# Designing a nanobody against an AraC-type domain

The target is an AraC-type arabinose-binding/dimerisation domain-containing protein from Myxococcia, possibly just one domain of it: MFDVTELDQEVRAEATFERNGYAARTLVRTADLRIVFIAMSEGSHIKEHEASETASIHVVKGHVRVGLADRAADLREGQLLVLDSGLRHDVEAAADSAFLLTLGWSK

The starting nanobody is: QVQLQESGGGLVQAGGSLRLSCAASGSIISYNGIDWDRQAPGKQRELVATIAFNGRTRYADSVKGRFTISRDNAKNTVYLQMNSLKPEDTAVYYCNAHLMESYVLNKTYWGQGTQVTVSS

Predicted complex (target, then binder):
Amino acid sequence: MFDVTELDQEVRAEATFERNGYAARTLVRTADLRIVFIAMSEGSHIKEHEASETASIHVVKGHVRVGLADRAADLREGQLLVLDSGLRHDVEAAADSAFLLTLGWSK
Amino acid sequence: QVQLQESGGGLVQAGGSLRLSCAASGSIISYNGIDWDRQAPGKQRELVATIAFNGRTRYADSVKGRFTISRDNAKNTVYLQMNSLKPEDTAVYYCNAHLMESYVLNKTYWGQGTQVTVSS
Repeated sequence: MFDVTELDQEVRAEATFERNGYAARTLVRTADLRIVFIAMSEGSHIKEHEASETASIHVVKGHVRVGLADRAADLREGQLLVLDSGLRHDVEAAADSAFLLTLGWSK
Repeated sequence: QVQLQESGGGLVQAGGSLRLSCAASGSIISYNGIDWDRQAPGKQRELVATIAFNGRTRYADSVKGRFTISRDNAKNTVYLQMNSLKPEDTAVYYCNAHLMESYVLNKTYWGQGTQVTVSS
């Protein structure tokens, strides 16, 4: 069982968070599922990359902007975005934010 | 891919100064923290200085007041100004970045290093 308020406090205390303005913690790592918690400070930016599998981004705190090739999606607390496998994206925090990433995993 | 290249090392007398540069490929210096580490012969690599994504700096106690880390985002370069050098500062100096390659994979990128030799 995970408490997202406690996770947010712990992740924001990591040296990586201070260095980069964001940090991630893997909560679930099984053969077919990954769940990752990400915290971001306002103005921080996760550089463009792709998910190898279908993923969802579920914002639990704040406001992030997910940039895609020809558009962007603004996600606020309670909103969820599904990203198709291989879709390149970046993430910018418009406020102090946190989100859950759920990723299918296949071999 | 992400590449880091150090330059500016050399031989200097004690009390002298050197300025190291860390040039990066891509825009990683604009969005991420960069560390300078050093490794003297027969010793473990140690953290020297850090500059965070927002410009905040931290220093090892052994170099506080003598070394200054700075960043030029336009040149995608981080600098380490080293003043009042001592023989104990002799080492190979490395810049490095810790990046999220994917949400499940983090990676540390290291430069090849630049030699600093401080003669007494």

The site spans a target helix (T16 to N20) and nearby strands and loops, with charged, aromatic and aliphatic side chains. All structures and binding outcomes here are computed predictions, not measurements. Numbering runs sequentially along each chain, without an antibody scheme. Each variant applies swaps to the working design, the best nanobody so far.

## 1. T50R + F53P

In the binder's CDR2 loop, T50 has no steady contact, while F53 lies against target N20, G21 and S44 and shares a backbone hydrogen bond with target R19. What does T50R + F53P do?

It comes out behind in the prediction, with no reliable placement. Proline may distort the backbone, or arginine may repel target R19.

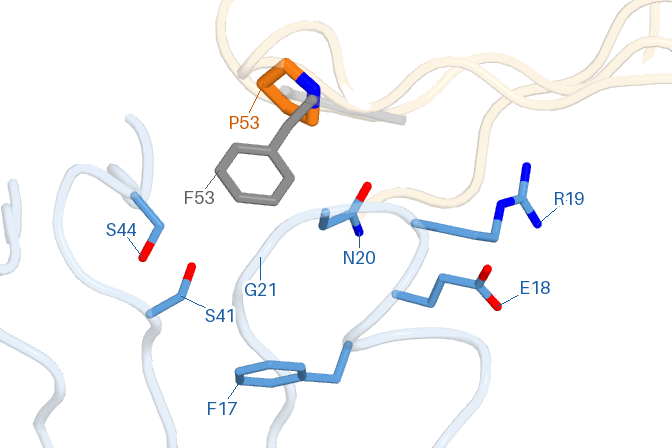
F53P near target R19, N20 and S44, with the old side chain gray, the new one orange and target residues blue. Throughout, dashed lines are the polar contacts of just the one model drawn; the text follows the consensus of the predictions, so the two can differ.

## 2. G33L + F53I

Binder G33, in CDR1, hydrogen-bonds through its backbone to target R19 and N20, which binder F53 also touches. How does G33L + F53I fare?

The pair is predicted to be very harmful, and the pose becomes uncertain. Leucine may crowd the helix, though either swap could be responsible.

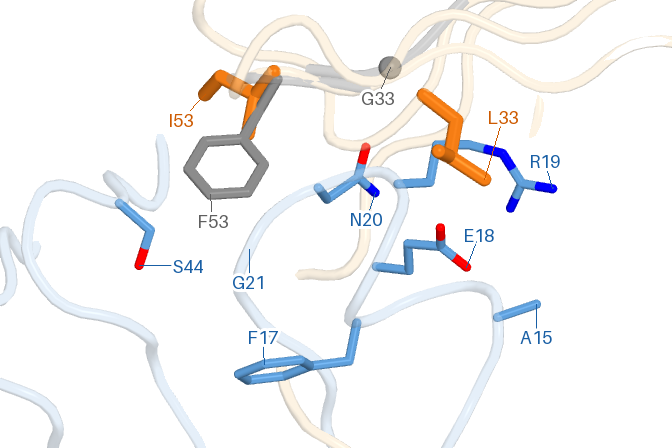
G33L + F53I, overlaid on the earlier pose, near target R19 and N20.

## 3. F53L + M100V

Binder F53 meets the helix end, and M100, in CDR3, rests on target Y22 and I46. What follows from F53L + M100V?

This variant falls far behind in the prediction and cannot be placed confidently. Both side chains shrink, perhaps loosening two patches at once.

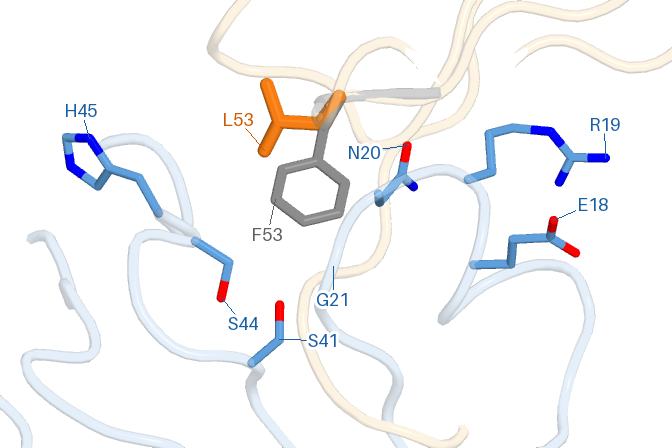
F53L, overlaid on the earlier pose, near target N20, G21 and S44.

## 4. Y31S + S102T

Binder Y31 leans on target H45, while binder S102 has no lasting contact. Does Y31S + S102T matter?

It is predicted to be harmless, but is not kept. Binder S31 only grazes target N20 and H45, and binder T102 stays free. A new contact between binder L99 and target K47 may offset the lost ring.

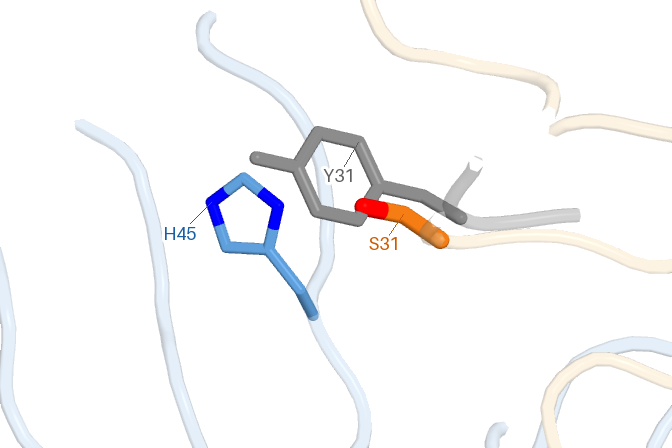
Y31S beside target H45.

## 5. R58L + V104G

Binder R58 forms a salt bridge with target E18, and binder V104 touches target R34. Where does R58L + V104G land?

It comes out about level in the prediction and is set aside. Binder L58 disengages, G104 brushes target A24, T26 and V36, and binder Y103 loses target H49. Binder R56 now pairs with target E18, plausibly replacing the lost bridge.

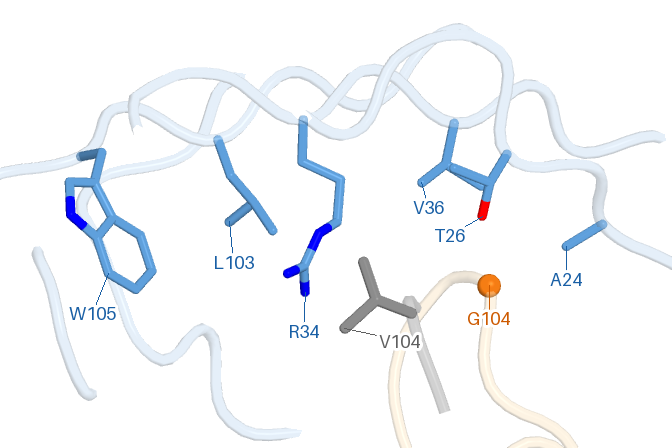
V104G near target A24, T26, R34 and V36.

## 6. G33L + F53M

Binder G33 and F53 both hydrogen-bond to the backbone of target R19. What happens with G33L + F53M?

The prediction puts it far behind, without a dependable pose. Leucine 33, shared with variant 2, is a suspect, but both variants also remove the ring at 53.

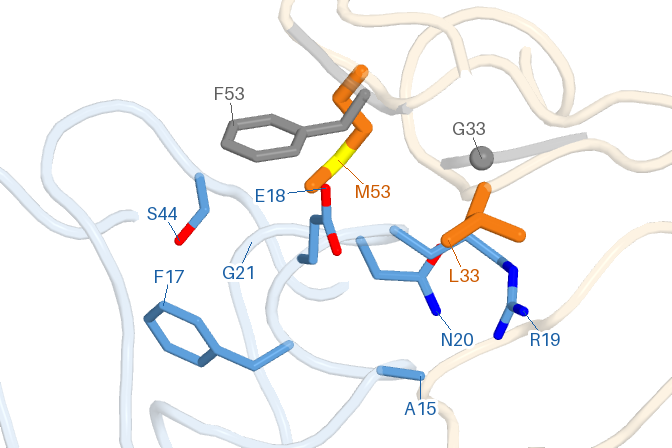
G33L + F53M, overlaid on the earlier pose, near target R19 and N20.

## 7. F53Y + Y103Q

Binder F53 covers the helix end. Binder Y103 nestles among target I38, H49, H89, F99 and L101, hydrogen-bonding to H89. How does F53Y + Y103Q compare?

It is predicted to be very harmful, leaving the placement unresolved. Glutamine probably fills this largely hydrophobic pocket poorly, although the added hydroxyl at 53 may contribute.

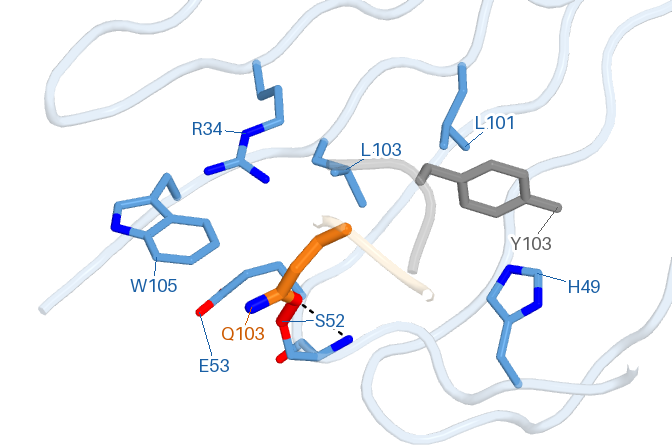
Y103Q near target H49 and L101.

## 8. V104D

Binder V104 sets a nonpolar side chain against target R34. What does V104D do?

The swap is predicted to be helpful and joins the working design. Aspartate forms salt bridges with target R29 and R34, so complementary charge is the likely reason.

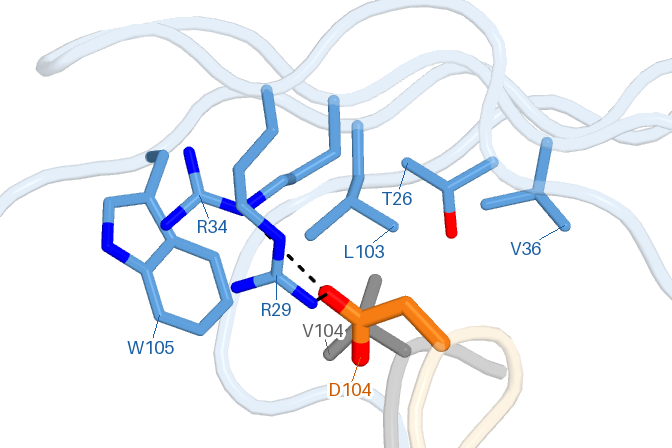
V104D near target T26, R29 and R34.

## 9. F53W + H98V

Binder F53 touches target N20, G21 and S44. Binder H98 rests on target R19 and has a backbone hydrogen bond to target N20. What comes of F53W + H98V?

It comes out ahead in the prediction, and both swaps are kept. Both backbone bonds survive, and tryptophan also spreads over target R19, S41 and G43. Binder N96 gains hydrogen bonds to target R19, and binder D104 reaches target T26. Broader ring packing or extra room around target R19 could each explain the gain.

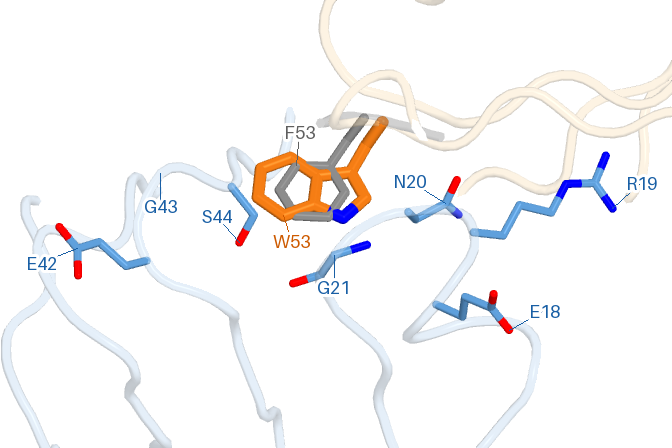
F53W near target R19, N20, G43 and S44.

## 10. D104E + L105S

Binder D104 touches target T26 and bridges target R29 and R34, while binder L105 has no regular partner. Does D104E + L105S change anything?

The prediction is about level, so neither swap is kept. Glutamate retains both bridges and packs against target R34 instead of T26, suggesting that charge matters more than length.

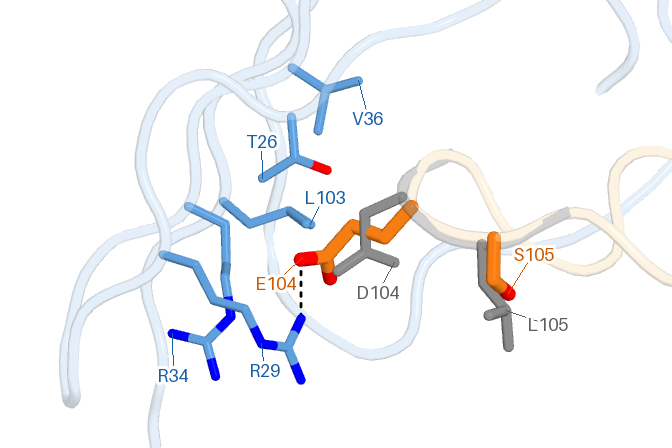
D104E + L105S near target T26, R29 and R34.

## 11. G33D

Binder G33 holds its backbone against target R19 and N20. What is the effect of G33D?

It is predicted to be very harmful, and no trustworthy pose emerges. Despite the nearby arginine, there is probably too little room for aspartate.

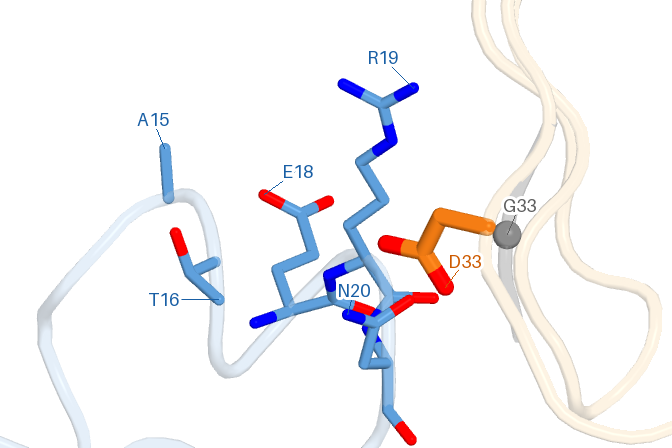
G33D, overlaid on the earlier pose, near target E18, R19 and N20.

## 12. Y31H + D104E

Binder Y31 contacts target H45, and binder D104 pairs with target R29 and R34. How does Y31H + D104E do?

The pair is predicted to be harmless, leaving the working design unchanged. Histidine still meets target H45 and glutamate keeps both bridges, so similar chemistry appears to do similar work.

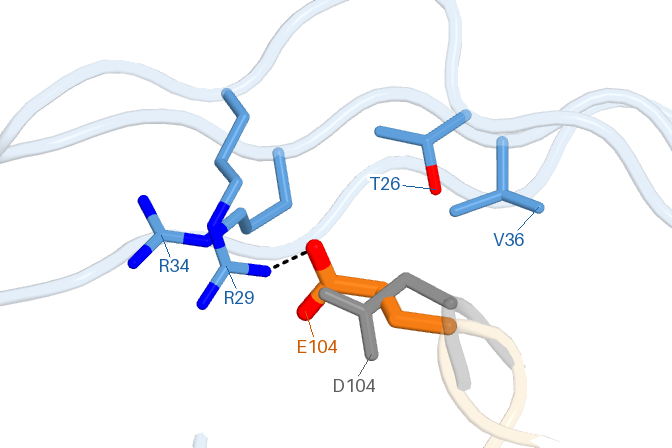
D104E near target R29 and R34.

## 13. W53F + Y103D

Binder W53 spans the helix end and target S41, G43 and S44, while binder Y103 fills the pocket by target H89. What does W53F + Y103D bring?

It lands far behind in the prediction. Phenylalanine returns to its smaller footprint, and aspartate merely skims target S52. Binder M100 loses target Y22, and binder D104 loses target T26. Emptying the pocket probably costs most, though neither swap is tested alone.

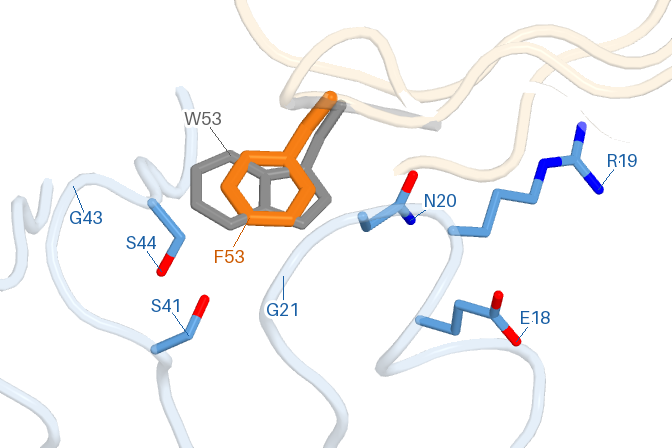
W53F near target N20, G21, S41 and S44.

## 14. A52L + D104E

Binder A52 touches target R19, and binder D104 bridges target R29 and R34. Where does A52L + D104E stand?

It comes out ahead in the prediction and becomes the working design. Leucine lies against target E18, glutamate keeps both bridges, and binder M100 gains packing and a backbone hydrogen bond with target H49. Since earlier pairs containing D104E were level, leucine's longer reach may be responsible, but no variant isolates it.

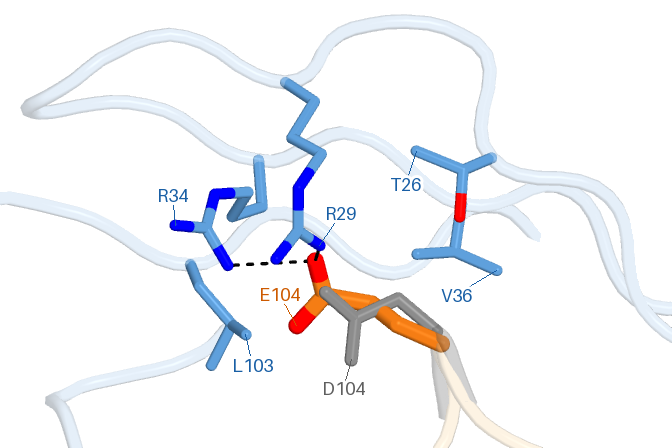
D104E near target T26, R29, R34 and V36.

## 15. G33Y

Binder G33 still hydrogen-bonds to target R19 and N20. What about G33Y?

The prediction places it far behind. Tyrosine presses on both residues, but its backbone bonds are gone. Binder L52 loses target E18, while binder D35 loses packing, and N96 a backbone bond, with target R19. The ring seems to wedge the surfaces apart.

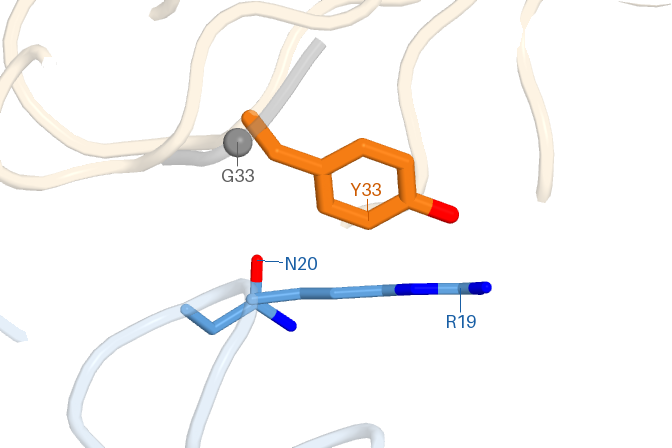
G33Y beside target R19 and N20.

## 16. G33S

Binder G33 meets target R19 and N20 without a side chain. How does G33S fare?

It is predicted to be very harmful. The nanobody adopts a different pose, with serine hydrogen-bonding to target E48. Apparently even a small side chain disrupts the close approach to the helix.

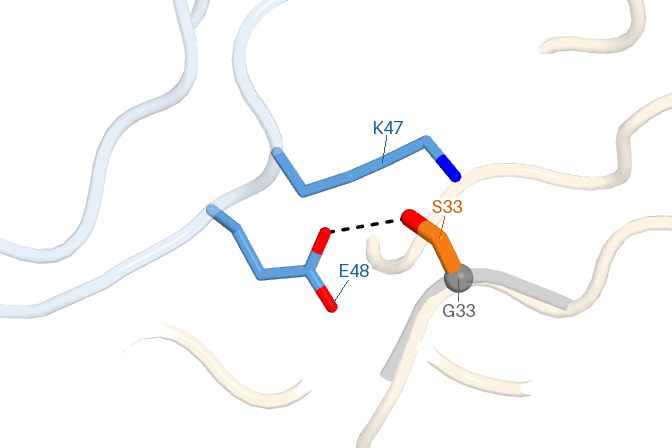
G33S near target K47 and E48, with the old binder overlaid on the new pose.

## 17. Y31E

Binder Y31 now lies against target H45 and K47. What does Y31E do?

It comes out behind in the prediction. Glutamate touches and hydrogen-bonds to target H45 but loses target K47, and binder N32 stops packing against target N20. Since serine and histidine were tolerated in pairs, the charge may matter more than the missing ring.

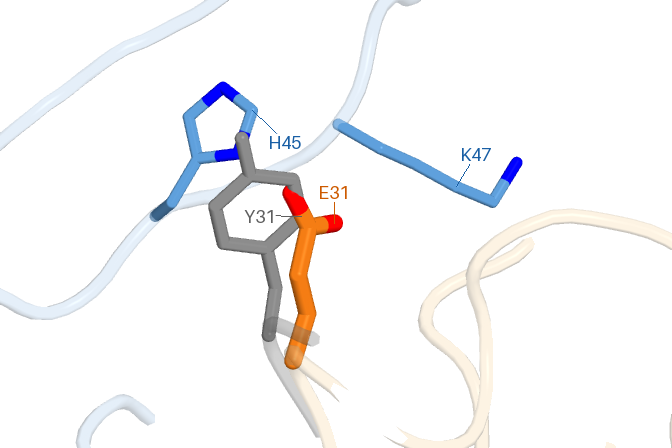
Y31E beside target H45 and K47.

## The resulting design

The best design carries A52L + F53W + H98V + V104E: QVQLQESGGGLVQAGGSLRLSCAASGSIISYNGIDWDRQAPGKQRELVATILWNGRTRYADSVKGRFTISRDNAKNTVYLQMNSLKPEDTAVYYCNAVLMESYELNKTYWGQGTQVTVSS

It comes out far ahead of the start in the prediction, with moderate confidence in the modelled interface.

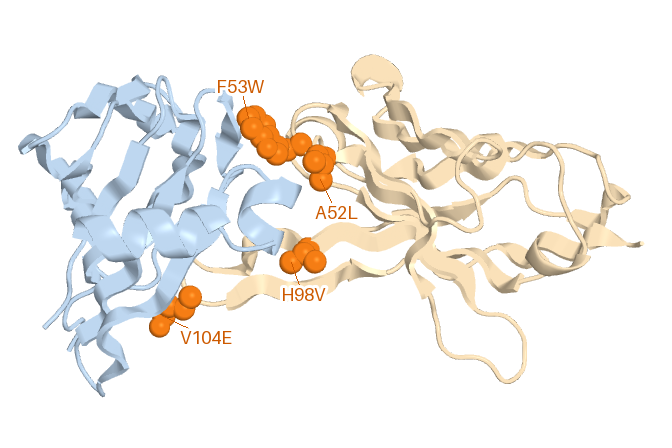
The final complex, with the target pale blue, the binder pale orange and side chains that differ from the start as orange spheres.

## What this target wants

At the target helix, the predictions favor close backbone contact through binder G33, with binder D35 and N96 engaging target R19. They also favor a broad aromatic at binder position 53, leucine at 52 and compact valine at 98, though each arrived with another swap. A binder arginine, normally R58, pairs with target E18.

Along the strands, they favor binder Y103 in the hydrophobic pocket by target H89, binder M100 against target Y22, I46 and H49, and an acid at binder position 104 facing target R29 and R34.

The predictions argue against any side chain at binder position 33 and against glutamate at 31. Less certainly, because those swaps came in pairs, they disfavor losing the aromatic rings at 53 and 103.